User: The target is a YolD-like family protein from Paenibacillus macquariensis: MNAVPKPSGKKSTVSRPKRDDFELEELAEKIGEAKESSKRLRFVVWRNNDLIEGIVTELEPATQRVHIQTRDNGLLKILFIDILRADNIE

The starting binder is a nanobody: QVQLQESGGGLVQAGGSLRLSCAASGGTFSKYTMGWFRQAPGKEREFVAASGRTGLVTYYADSVRGRFTISRDNAKNTVYLEMNSLKPEDTAVYYCAASRLRLGRDLKPGDFDFWGQGTQVTVSS

Structure prediction before any mutation:
Amino acid sequence: MNAVPKPSGKKSTVSRPKRDDFELEELAEKIGEAKESSKRLRFVVWRNNDLIEGIVTELEPATQRVHIQTRDNGLLKILFIDILRADNIE
Amino acid sequence: QVQLQESGGGLVQAGGSLRLSCAASGGTFSKYTMGWFRQAPGKEREFVAASGRTGLVTYYADSVRGRFTISRDNAKNTVYLEMNSLKPEDTAVYYCAASRLRLGRDLKPGDFDFWGQGTQVTVSS
């Protein structure tokens, strides 16, 4: 039975791109390594048109969140599954 | 190198819940993929669940998906298996295992290098 979606203020109507387990593990591994080395990454986040750049400060598996310290926007806590890509900047 | 010790097994009625813990010592726990396997009498050891090194990616056998949850706490060097809606067919010795391989589809016992001693889970009807 179809339910009418409630307005959420979201800017995107597209579904989150599907990634297989291998792609997700590669992404998770890259984020984990960047945290250990304090490397800045550039993140593409689902439903966020702005690129997020920052250092991964903590991984929170219980809530599935990645903590990213940015220069301009403070500490962000982003759901792992919403991170579509993480690129090296250095 | 890494040594693993399971705990939390026991006897539980069908429909009940149980939480297994696996404490790791030695080595660098955060570098290992962690898994849970089980072996019922007369059967081969079978995969139950696995967690990638970060804990952000998990994988489950179809028979337990939706009922079991694997998690890890790298600060405490511990991996957990929360088992809900238990069935008699879940009766087995449960083993914690560690691998340096990345989490992937179809992980098998041979992919894991380090094993715990096992903890018995018995689900009565």

Where do they meet?

Expert: The structures here are models, so every effect on binding is a prediction rather than a measurement. Numbering is sequential along each chain, not by an antibody scheme.

The target offers an acidic helical surface, including D21, E25, E29 and E36, beside a largely nonpolar patch formed by L24, A28, L59, V66 and F80. The binder's CDR2 covers that patch with L56 and V57. Binder K31 in CDR1 and R53 in CDR2 form salt bridges with target E36 and E29, respectively, while CDR3 rests against the acidic surface.

User: What does V57E do?

Expert: Binder V57 sits against target L24 and F80. With glutamate there, the design comes out far behind the start in the prediction. No reliable pose emerges, plausibly because a negative charge suits neither the nonpolar patch nor its acidic surroundings.

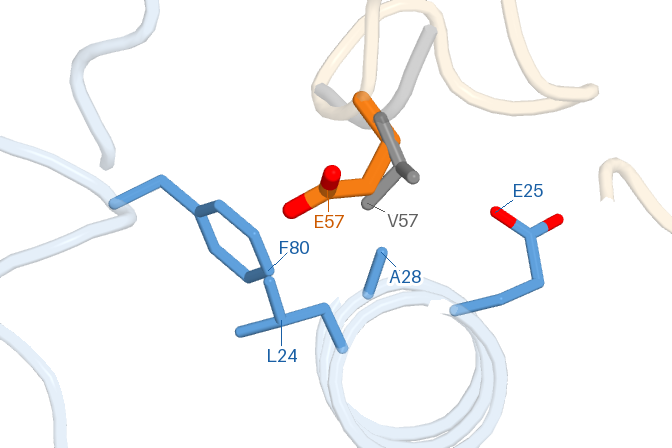
V57E is shown near target L24, E25, A28 and F80, with the old side chain gray, the new one orange and target residues blue. Only one of the repeated predictions is pictured each time, with dashes for its possible hydrogen bonds; a bond that most other predictions lack is treated as absent in the text.

User: And L56K, next door?

Expert: Binder L56 nestles among target A28, L59, Q64, V66 and F80. The prediction puts this design far behind the start. Its placement is uncertain, but burying a charge among mostly nonpolar groups is probably costly.

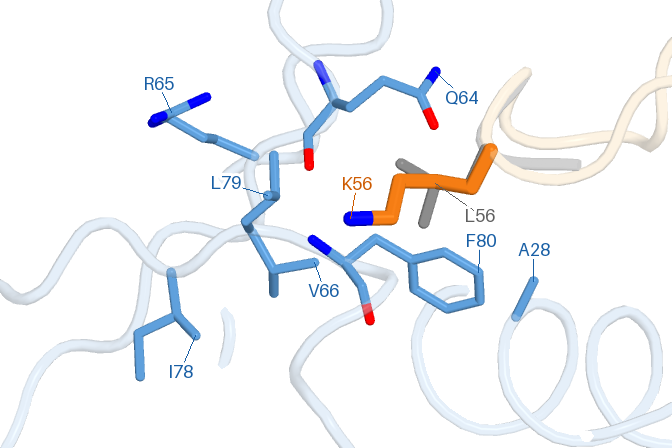
L56K is overlaid on the earlier design's pose, near target A28, Q64, V66 and F80.

User: How about V57Y?

Expert: This swaps the valine touching target L24 and F80 for an aromatic ring, and it comes out behind the start. The tyrosine keeps those contacts and also touches and hydrogen-bonds to target D21. The added contacts don't explain the loss, though the ring may be too bulky here.

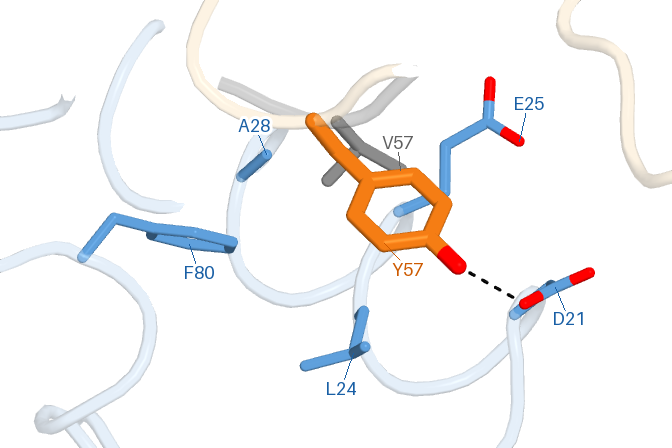
V57Y is shown with target D21, L24 and F80.

User: What happens with L56I?

Expert: The leucine lying against target A28, L59, Q64, V66 and F80 becomes its isomer. The design falls far behind the start, with no dependable pose. Isoleucine is similarly hydrophobic but branches closer to the backbone, which suggests that shape matters at this position.

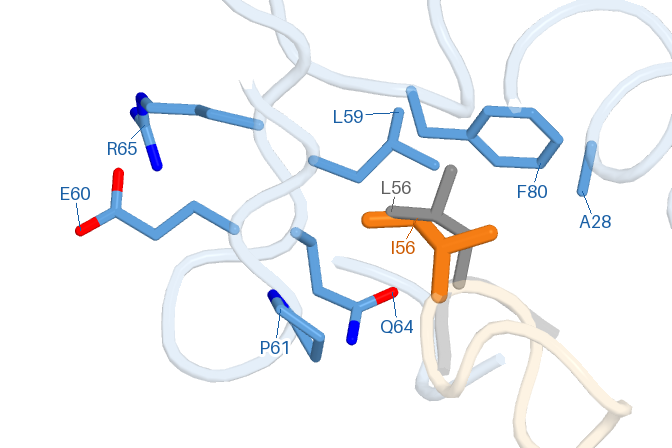
L56I is shown among target A28, L59, Q64 and F80.

User: What about L103M in CDR3?

Expert: Binder L103 leans on target E25. The predicted result is about level with the start, so leucine stays. Methionine makes the same contact, and binder R102 gains a salt bridge to target E29 without evident benefit. Either side chain seems able to cover the carbon portion of target E25.

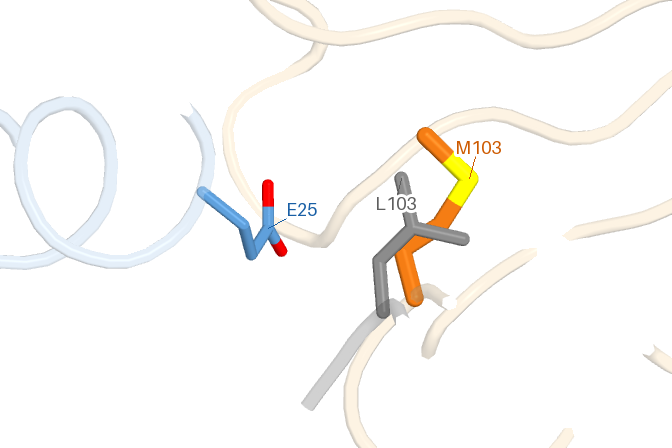
L103M is shown beside target E25.

User: How does R53K fare?

Expert: Binder R53 lies against target E29 and pairs with its charge. Lysine comes out ahead in the prediction, making this the best design so far. It preserves those interactions and adds a backbone hydrogen bond with target E25, while binder R102 gains contact with target E26 and a salt bridge to E29. The slimmer charged group may let the loops settle more comfortably.

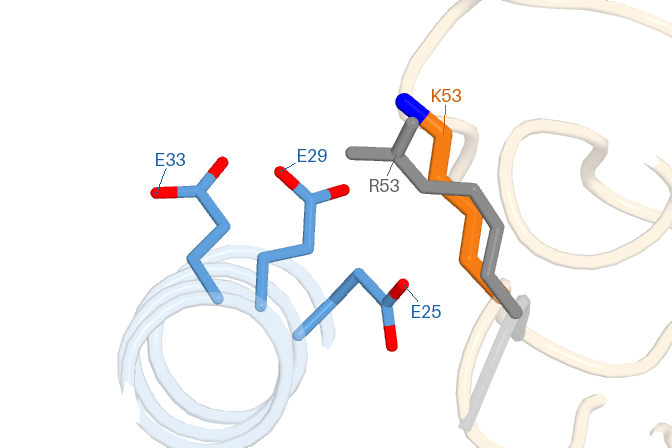
R53K is shown with target E25, E29 and E33.

User: With K53 in place, what does G55R do?

Expert: Binder G55 in CDR2 only grazes target P61 and Q64. The mutation lands far behind the best design so far. No trustworthy pose is found; arginine may lack room, or the loop may need a backbone shape that glycine adopts most easily.

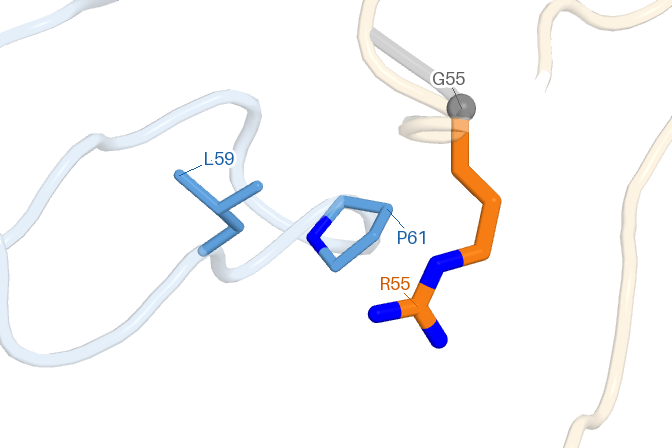
G55R is shown near target L59 and P61.

User: And G104S?

Expert: Binder G104 in CDR3 has no consistent contact with the target. Serine comes out ahead and is carried forward with K53. It only brushes target F22, and a salt bridge between binder R105 and target D21 disappears, so the contacts don't account for the gain. One possibility is that serine makes the loop less floppy.

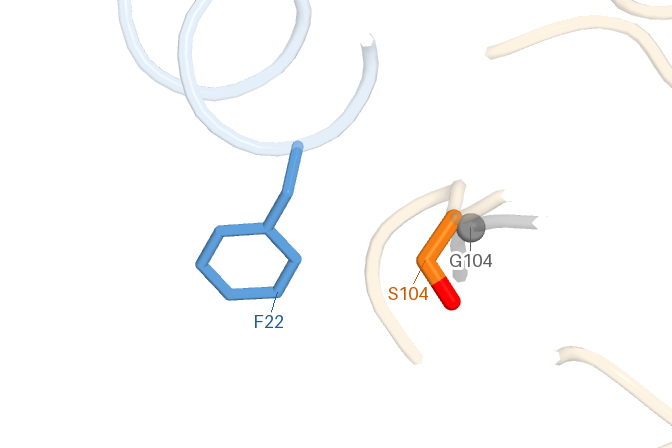
G104S is shown beside target F22.

User: What does L56Y do on that background?

Expert: Here binder L56 touches target A28, L59 and F80 and has a backbone hydrogen bond with Q64. The prediction places tyrosine ahead, so R53K+L56Y+G104S becomes the best design so far.

The tyrosine retains those interactions, extends its packing to target E60, P61, Q64, R65 and V66, and hydrogen-bonds to the backbone of E60 and R65. Elsewhere, binder V57 reaches target D21, and salt bridges return from binder K31 to target E36 and from binder R105 to target D21. Unlike lysine or isoleucine, tyrosine probably fills the pocket with a flat, uncharged ring while satisfying its polar edge.

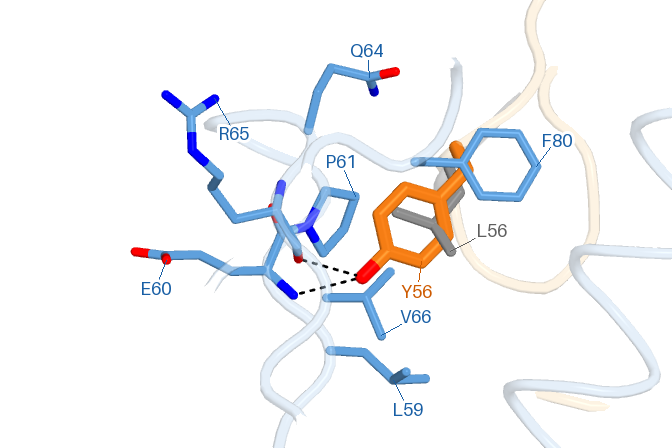
L56Y is shown among target L59, E60, P61, Q64, R65, V66 and F80.

User: How about K108S?

Expert: Binder K108 in CDR3 makes no lasting contact with the target. The prediction is essentially unchanged, and the mutation is not kept. Serine doesn't engage the target either, so this position appears to lie outside the interface.

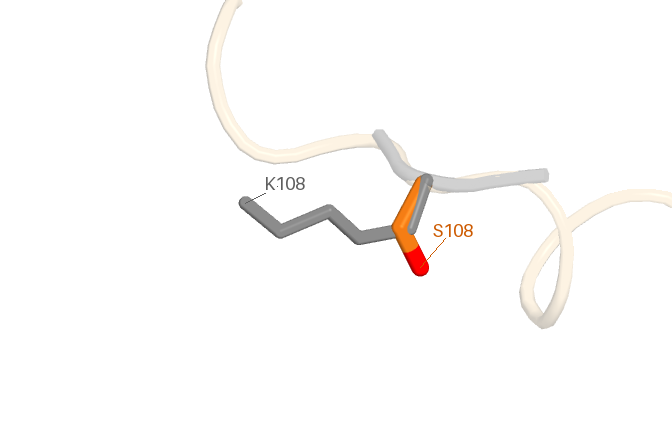
K108S is shown with no target residue near enough to draw.

User: What happens with L103H?

Expert: Binder L103 still rests on target E25. With histidine, the design comes out far behind the best design so far. The position loses steady contact with the target, and binder V57 and R105 both let go of target D21. A rigid, polar ring probably cannot reproduce the packing that leucine and methionine provide.

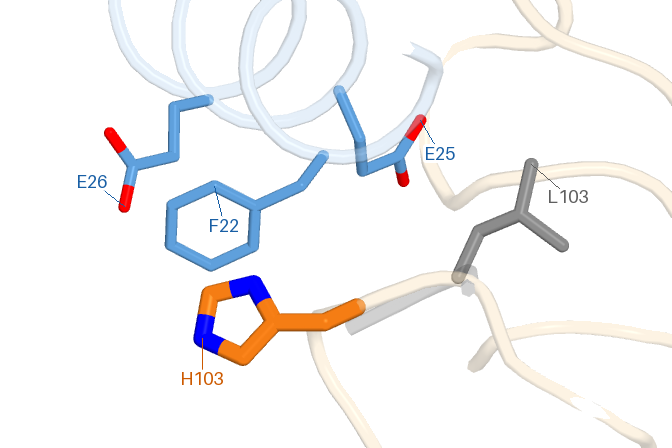
L103H is shown near target F22, E25 and E26.

User: And R105G?

Expert: Binder R105 in CDR3 forms a salt bridge with target D21. The two designs come out roughly even, so arginine remains. Glycine makes no stable contact, suggesting that the bridge contributes little, as is common for charge pairs exposed to water.

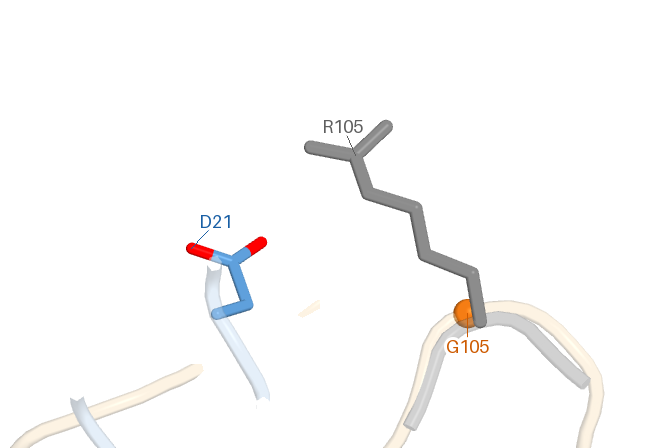
R105G is shown with target D21.

User: What does K53N do?

Expert: Binder K53 has packing and a salt bridge with target E29, plus the backbone hydrogen bond with E25. Asparagine falls behind in the prediction. Only the backbone bond survives, and binder V57 loses touch with target D21. A short, neutral side chain likely lacks the reach and charge that let lysine and arginine engage target E29.

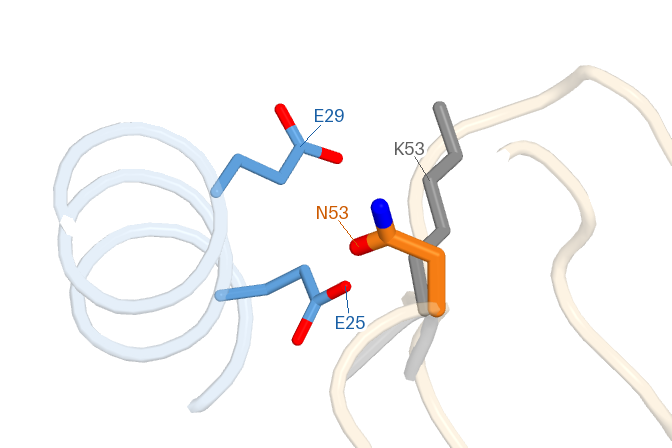
K53N is shown beside target E25 and E29.

User: How does G55F fare?

Expert: This replaces the glycine that skims target P61 and Q64, and it comes out far behind the best design so far. The binder cannot be placed with confidence. Since arginine fares similarly, the likely problem is bulk or backbone geometry rather than charge.

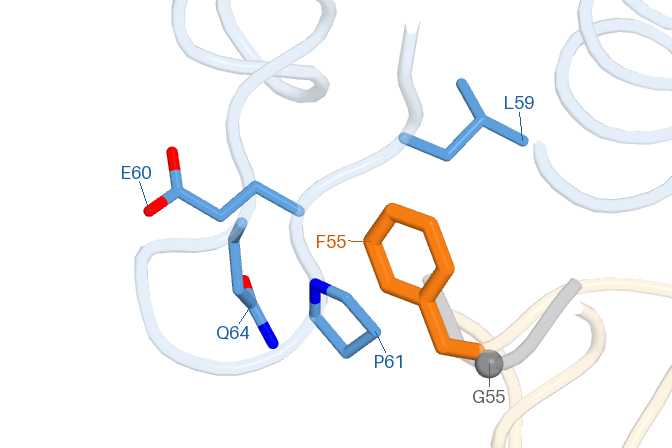
G55F is shown near target L59, E60, P61 and Q64.

User: What about V57E in the current background?

Expert: Binder V57 now contacts target D21, L24, E25 and F80. Glutamate comes out behind, so valine stays. The new side chain still touches target L24 but loses the other packing and brings its negative charge close to D21. Repulsion and poorer coverage of the nonpolar patch probably both contribute.

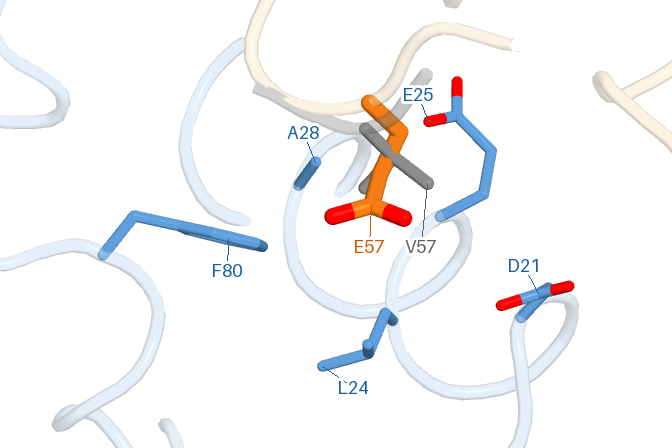
V57E is shown with target D21, L24, E25 and F80.

User: And Y59T?

Expert: Binder Y59 in CDR2 makes only glancing contact with target D21 at this stage. Threonine comes out ahead in the prediction and is kept. Its contact with target D21 is just as faint, so the contacts leave the gain unexplained.

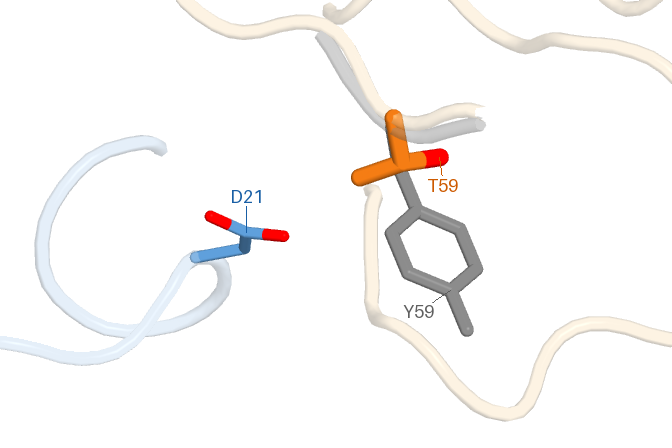
Y59T is shown beside target D21.

User: Which design is best overall?

Expert: R53K+L56Y+Y59T+G104S comes out far ahead of the start in the prediction, with a confidently modelled interface. Its sequence is: QVQLQESGGGLVQAGGSLRLSCAASGGTFSKYTMGWFRQAPGKEREFVAASGKTGYVTTYADSVRGRFTISRDNAKNTVYLEMNSLKPEDTAVYYCAASRLRLSRDLKPGDFDFWGQGTQVTVSS

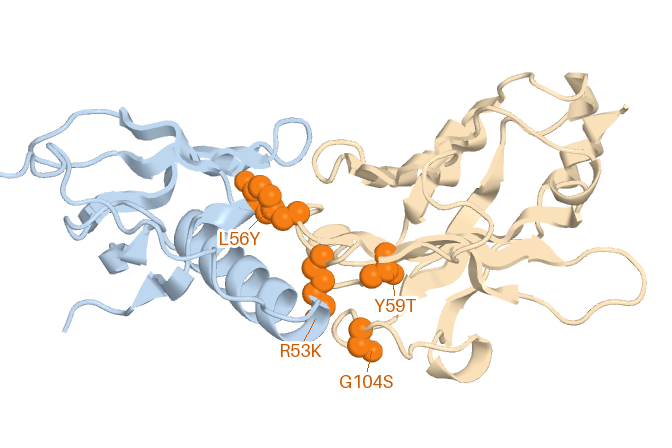
The whole complex is shown with the target pale blue, the binder pale orange and the side chains of R53K+L56Y+Y59T+G104S as orange spheres.

User: What does this target want from a binder?

Expert: The predictions favor a CDR2 that fits the nonpolar patch closely. That means tyrosine at binder position 56, packing among target A28, L59, V66 and F80 and hydrogen-bonding to the nearby backbone, flanked by glycine at 55 and a compact, nonpolar valine at 57.

Along the acidic surface, they favor a positive charge at binder position 53, with lysine ahead of arginine, and leucine or methionine at 103 against target E25. Binder K31 and R102 add modelled salt bridges, though no mutation tests them. Binder T59 and S104 are also favored, for unclear reasons, while the charges at 105 and 108 each seem dispensable.

In the binder, the predictions argue against bulky residues at 55, lysine or isoleucine at 56, glutamate or tyrosine at 57, asparagine at 53 and histidine at 103.